# Fitting a minibinder to a histidine kinase

The target, a Planctomycetia histidine kinase or one domain of it: MNDVSQPAADATNSDTAAAVWFFSGDLLFASRIRSAAERAGVPFALLGRWPDDAPSLPRWIIVDLSTRAGAAAEIRRLASETFPTAQTIAYGPHVQAQRLSQARQAGYDKVLTRGQFDAALPDIFTAADG

The starting minibinder, 69 residues long: SIEELFRRARELFLELIDQGKLSKEEYFEMFREFKEQFEEYVKEHGLDPEDFREDFEELYEEIIERLRQ

The predicted pose of the binder on its target:
Amino acid sequence: MNDVSQPAADATNSDTAAAVWFFSGDLLFASRIRSAAERAGVPFALLGRWPDDAPSLPRWIIVDLSTRAGAAAEIRRLASETFPTAQTIAYGPHVQAQRLSQARQAGYDKVLTRGQFDAALPDIFTAADG
Amino acid sequence: SIEELFRRARELFLELIDQGKLSKEEYFEMFREFKEQFEEYVKEHGLDPEDFREDFEELYEEIIERLRQ
């Protein structure tokens, strides 16, 4: 039992967060999102599950409700605990209103239909306000 | 191009497999879903999905090889 205090390192990484974390099983759409991130110069990670070791410091955490609805609440909770400054976005088909409502209840910062997310994609990573 | 879209999706899939966080069954389910969605996309663009049959066969074999390691 050597050390009960820790360095104050917890805040500096959130100030430099730049990456996109995308939780989805939809590889085709993931390629489109990676292209948008590349155009903005933003690192991109496609993730199957919450990683044990973070591959990057996320600015955006995006969840595809079509393929990851069952994990969406857990991902939102872990994001709030680990990267509270990251913007959390969930999207899904407009006909799956219950999945969209549940994501709002879980506290995602944005909950979009697939069409709304598609329309936002050209600008989502290039906004200066972030 | 549609060929570039395939290559980009393949790269992402292999990167995901290398993370090792999903089961073999989940990876093959993702392969099947990717194949179905991509073939639909090819047809929607007036092209023949058969032109990608060998590409998907090669991807399947590479998934097997990576999961063996």

All structures and binding changes described here come from computation, not experiment.

The target offers hydrophobic side chains at L27 and L28 on a helix and at L46 and L47 on a strand, with charged R34, E38, R49 and D52 nearby. The binder's first helix lies against both helix and strand, its loop meets target G48, R49 and D52, and its second helix covers target G25, L27 and L28. Every mutation is in the binder, and each trial starts from the best design so far and is compared with it.

## The second helix and the loop

Trial 1 makes E33R and F34L. Binder E33 grazes target G25, and F34 rests on target L27. True or false: predicted binding changes very little?

Result: False; it improves, and both mutations are kept. R33 reaches target T67, while L34 touches target L27 and L28. The wider coverage may help, though neither mutation can be credited alone.

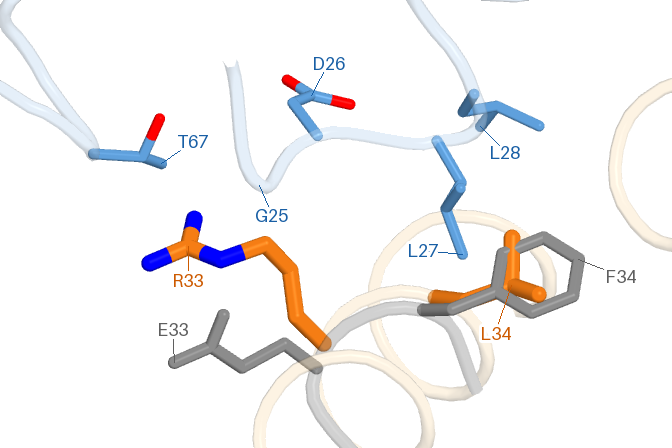
E33R and F34L near target G25, L27, L28 and T67, with old side chains gray, new ones orange and target residues blue. In every panel, a dashed line is a polar contact in that particular model; the text counts only contacts that most of the models share.

Trial 2 makes L22F and E26D. Binder L22 lies against target G48 and R49, and E26 forms a salt bridge with that arginine. Does predicted binding go up, go down or stay flat?

Result: Down, sharply. F22 touches only target G48, and D26 has no stable partner. The ring may fit the loop poorly, and aspartate is probably too short to reach the arginine.

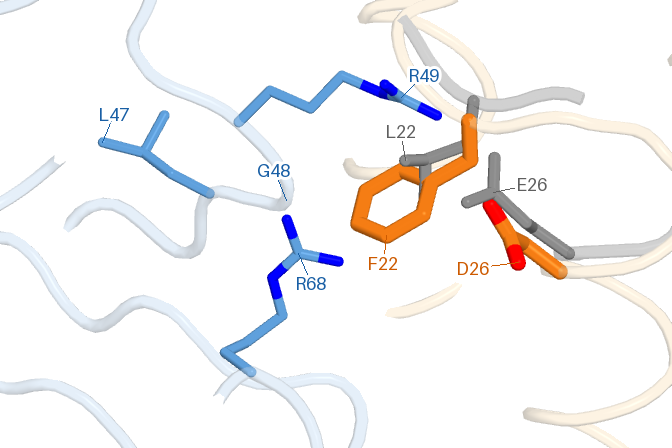
L22F and E26D near target G48 and R49.

Trial 3 makes F13L and K21L. Binder F13 touches target L27, while K21 contacts target R49 and pairs with target D52. Is this a predicted improvement?

Result: Yes, and both mutations carry forward. L13 still meets target L27. L21 keeps a backbone hydrogen bond to target R49 and adds contact with target P51. Better nonpolar fit may outweigh losing the lysine's salt bridge and the contacts of binder L22 and E26 with target R49.

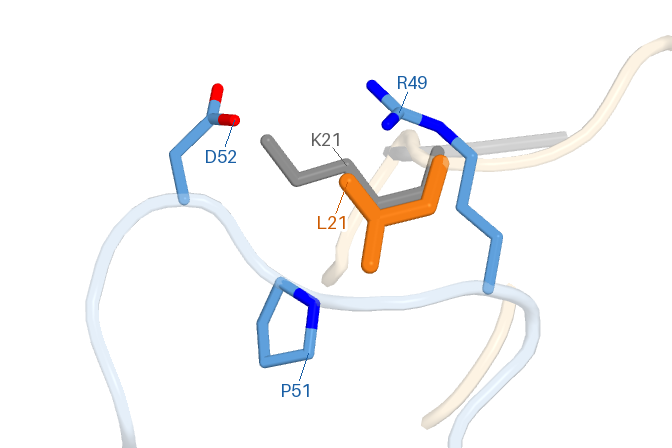
K21L beside target R49, P51 and D52.

Trial 4 makes L21Q and R33D. Binder L21 rests on target R49 and P51, while R33 now only brushes target G25, D26 and T67. Is the pair expected to enhance or reduce affinity?

Result: Neither, and it is not kept. Q21 hydrogen-bonds to the backbone of target R49, D33 makes no lasting contact, and binder Q37 loses its hydrogen bond to target D26. Both mutated positions seem fairly tolerant.

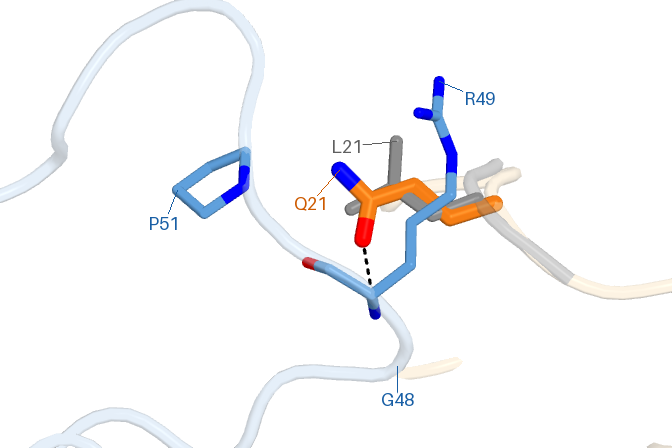
L21Q beside target G48, R49 and P51.

Trial 5 makes L22V and L34H. Binder L22 touches target G48, and L34 covers target L27 and L28. Is binding lost in the prediction?

Result: Yes, it declines steeply. Both new residues keep those partners, so contacts explain little, although binder Q37 again loses its bond to target D26. Polar histidine may suit the two leucines poorly, or branched valine may strain the loop.

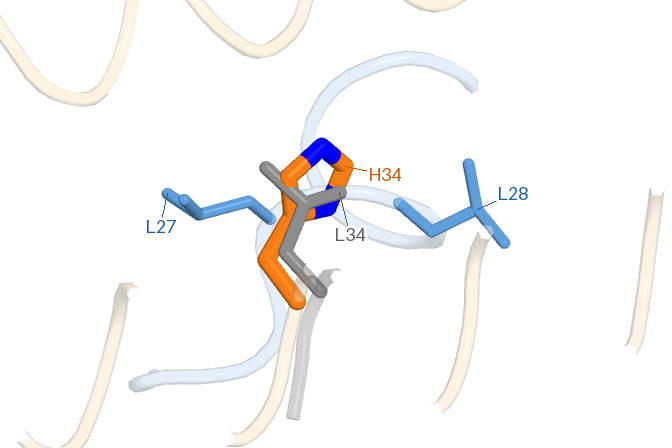
L34H against target L27 and L28.

## Both helices along the target's helix

Trial 6 makes R8G and E11D. Binder R8 hydrogen-bonds to target S35, and E11 forms a salt bridge with target R34. True or false: computed binding hardly moves?

Result: True, and the pair is set aside. The G8 backbone hydrogen-bonds to target R34, which D11 only skims. The original polar links may be worth little because water competes for them.

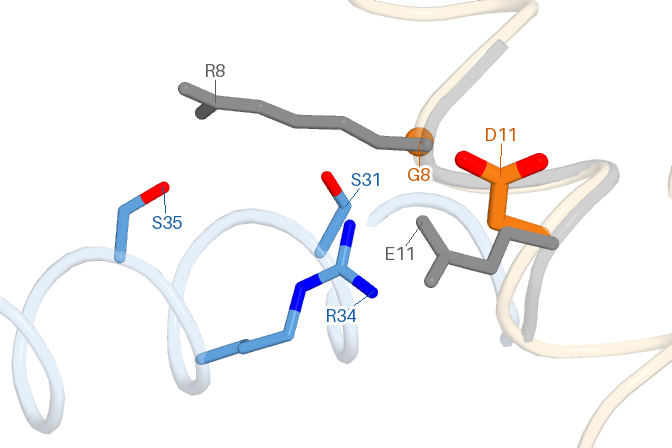
R8G and E11D near target S31, R34 and S35.

Trial 7 makes L21Y and M30Q. Binder L21 meets target R49 and P51, and M30 lies over target G25 and L27. Is modelled binding up, down or flat?

Result: Flat, so neither is kept. Y21 retains both neighbours and bonds to the backbone of target D52. Q30 trades target L27 for a hydrogen bond to target R68. New polar contacts may offset the lost packing.

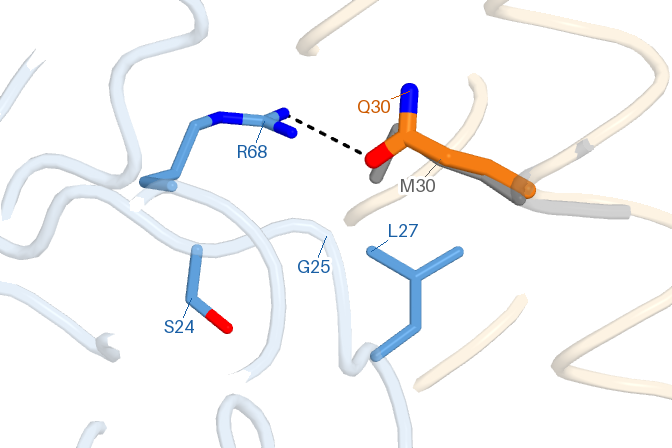
M30Q near target G25, L27 and R68.

Trial 8 makes L12E and Q37M. Binder L12 nestles among target A30, S31, R34 and L46, and Q37 hydrogen-bonds to target D26. Is this predicted to improve on the best design so far?

Result: No, it is a step backward. E12 takes over binder E11's salt bridge to target R34 and loses target L46, while M37 simply leans on target D26. A charge in this partly hydrophobic niche is a likely cost.

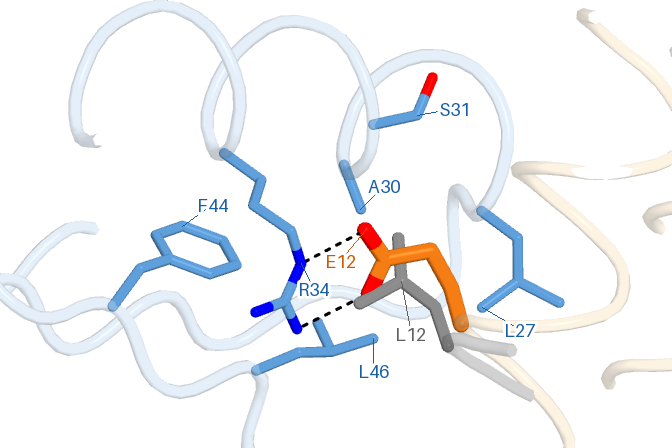
L12E among target A30, S31, R34 and L46.

Trial 9 makes Q19R, M30A and Q37V. Binder Q19 bonds to the backbone of target L46 and touches target L47, M30 covers target G25 and L27, and Q37 bonds to target D26. Should we expect higher or lower affinity?

Result: Much lower, by prediction. The binder cannot be placed reliably, so its new contacts are unknown. Losing glutamine's backbone bond or methionine's bulk could contribute.

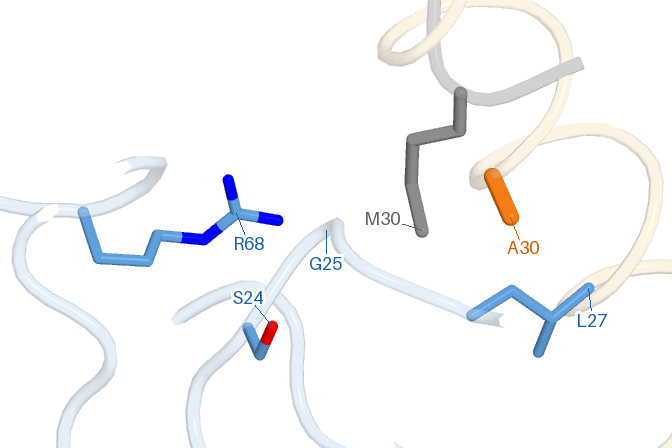
M30A near target S24, G25, L27 and R68.

Trial 10 makes M30I, L34F and Q37D. Binder M30 touches target G25 and L27, L34 touches target L27 and L28, and Q37 bonds to target D26. Is predicted binding lost?

Result: No, it is gained, and all three are kept, restoring the original F34. I30 and F34 hold the same partners, while D37 reaches target L28 but sits near the like charge of target D26. Snugger packing around the leucines may outweigh that repulsion.

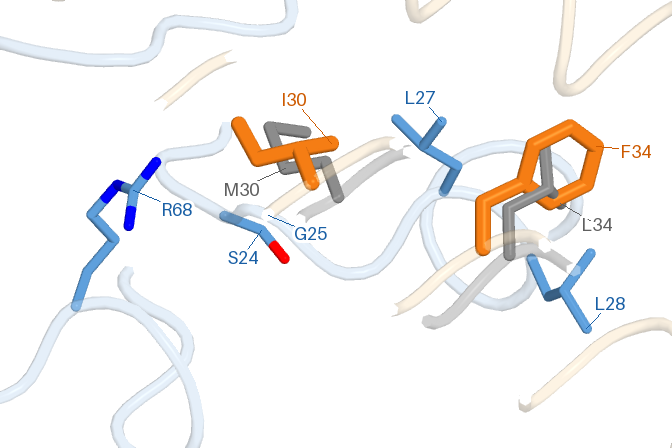
M30I and L34F against target G25, L27 and L28.

Trial 11 makes R8L and L12G. Binder R8 now bonds to target S31, S35 and E38, close to positively charged target R34. L12 fills its niche beside target A30 and L46. True or false: modelled binding stays much the same?

Result: False; it deteriorates. L8 just brushes target S31, and G12 scarcely reaches target L27 and L46. Since removing R8 is tolerated in trial 6, the emptied niche is the likelier cause.

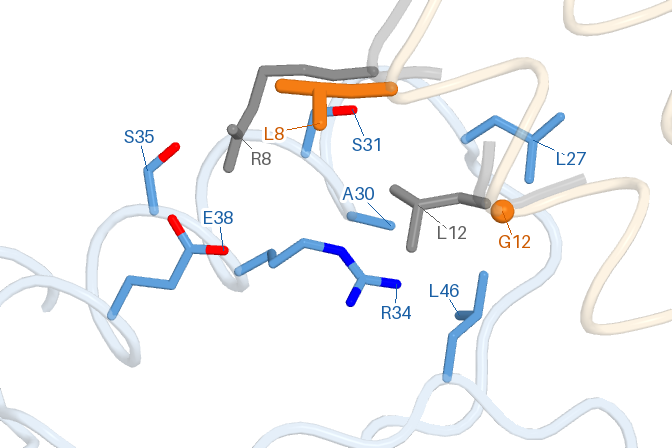
R8L and L12G near target A30, S31, R34, E38 and L46.

## The target's strand and leucine pair

Trial 12 makes L16W and L21W. Binder L16 sits on target L46 and L47, and L21 on target R49 and P51. Up, down or flat: where does predicted binding go?

Result: Far down. W16 gains contacts, including target L27 and G48, and W21 shifts to target P51 and D53. Binder Q19, however, loses its hold on target L46 and L47, suggesting that the bulky rings displace it.

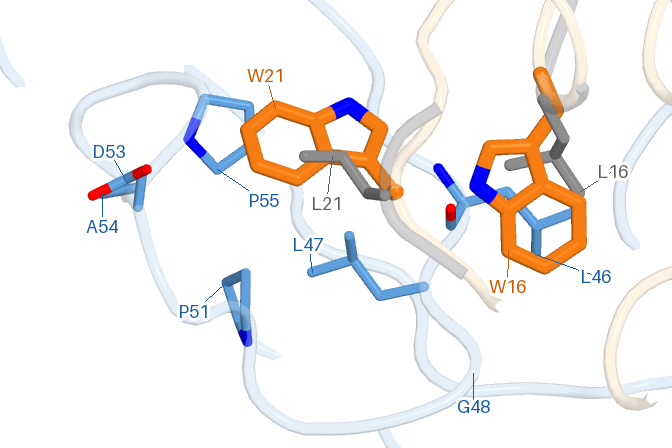
L16W and L21W near target L46, L47, P51 and D53, with the old binder laid onto the new pose.

Trial 13 makes L13Y and I30L. Binder L13 and I30 both touch target L27, and I30 also meets target G25. Does computed binding improve?

Result: No, it takes a large step backward. Y13 stays on target L27, but L30 loses it, and binder L5 leaves target L28. Q30 gives up the same contact harmlessly in trial 7, so tyrosine's bulk and hydroxyl may be the greater problem.

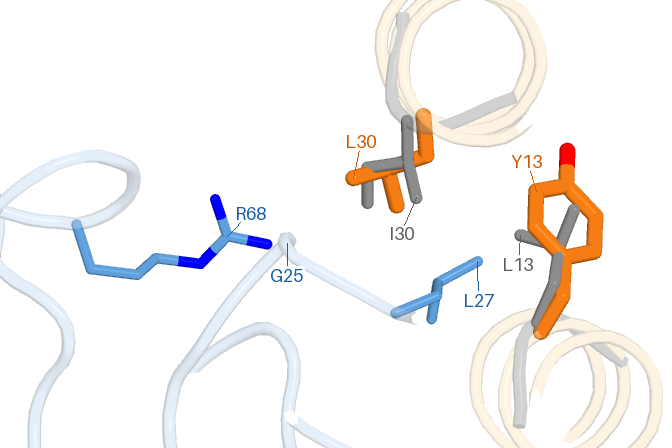
L13Y and I30L near target G25, L27 and R68.

Trial 14 makes L12Y, Q19F and L21Q. Binder L12 occupies the niche by target A30, Q19 holds target L46 and L47, and L21 touches target R49 and P51. Is the set expected to enhance or reduce affinity?

Result: It is expected to reduce it greatly. Y12 keeps its neighbours and bonds to target R34, and Q21 bonds to the backbone of target G48 and R49, but F19 finds no steady partner. With Q21 tolerated earlier, the lost strand contact or crowding at position 12 seems responsible.

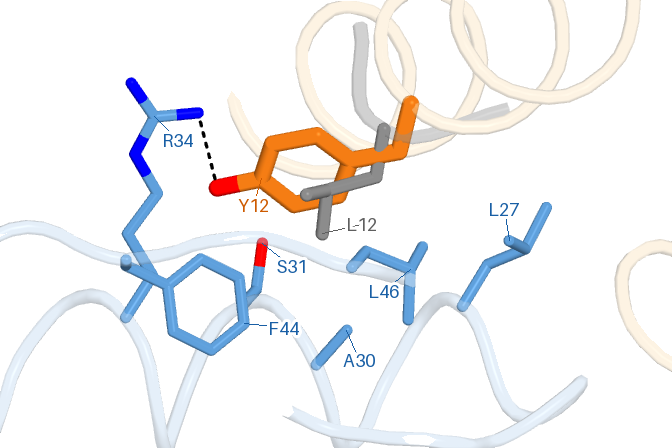
L12Y among target A30, S31, R34 and L46.

## Around the rim of the site

Trial 15 makes D37S and R68A. Binder D37 lies by target D26 and L28, while binder R68, on the third helix, has no regular target contact. Is modelled binding lost?

Result: No, it is preserved, though the pair is not adopted. S37 still touches target L28, and A68 stays out of contact. Relieving the charge repulsion apparently gains little.

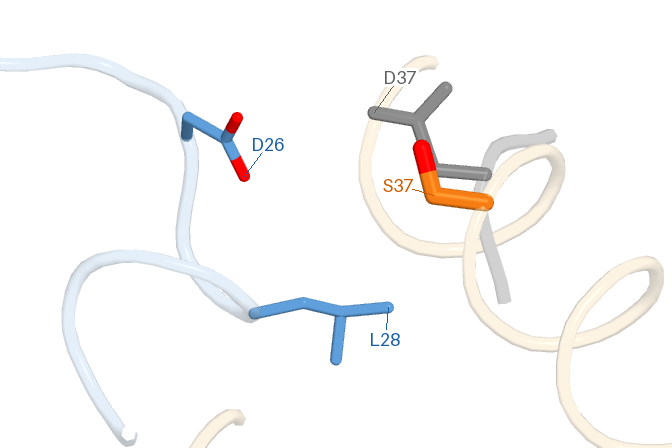
D37S beside target D26 and L28.

Trial 16 makes Q19Y and I30G. Binder Q19 engages target L46 and L47, and I30 covers target G25 and L27. True or false: predicted binding changes very little?

Result: False; it deteriorates badly, and no dependable arrangement of the complex emerges. Tyrosine may forfeit the backbone bond, while glycine removes packing and may loosen the helix.

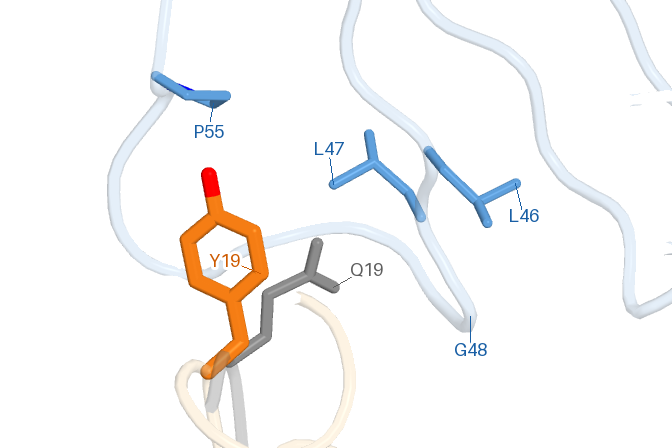
Q19Y near target L46, L47, G48 and P55.

Trial 17 makes R8A and I64R. Binder R8 bonds to target S31, S35 and E38, while I64, on the third helix, has no lasting target partner. Is computed binding up, down or flat?

Result: Flat, and neither is kept. A8 only grazes target S31 and R34, and R64 remains uninvolved. The polar network of binder R8 again looks dispensable.

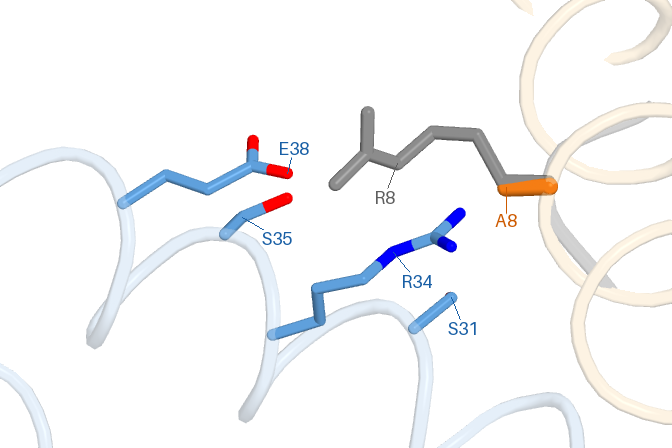
R8A near target S31, R34, S35 and E38.

## The whole interface

The best design overall: SIEELFRRARELLLELIDQGLLSKEEYFEIFRRFKEDFEEYVKEHGLDPEDFREDFEELYEEIIERLRQ

It carries F13L, K21L, M30I, E33R and Q37D, and is predicted to bind far better than the start, with a confidently modelled interface.

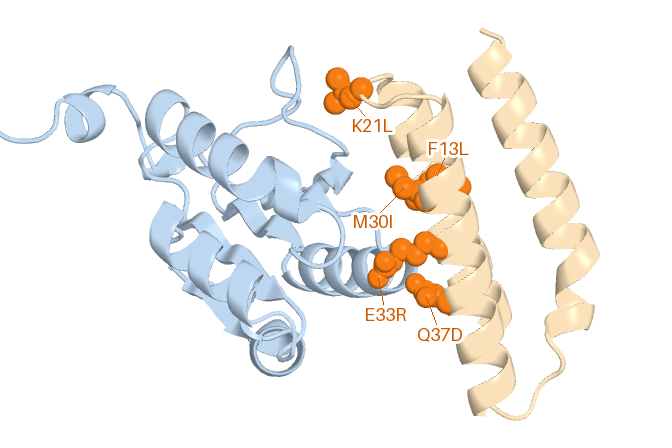
The final complex, with the target pale blue, the binder pale orange and side chains that differ from the start as orange spheres.

The predictions favor a close hydrophobic fit around target L27 and L28, supplied by binder L5, A9, L13, I30 and F34. They also favor leucine at binder positions 12, 16 and 22, and glutamine at 19 to hydrogen-bond with the backbone of target L46. Binder positions 8, 11, 21, 33 and 37 allow more variety, and their salt bridges seem to matter less than packing.

Because the mutations come in groups, individual warnings remain inferences. Still, the predictions argue against charge, glycine or a ring at binder position 12, tyrosine at 13, tryptophans at 16 and 21 together, replacing Q19 or L22, a tiny residue at 30, and histidine at 34.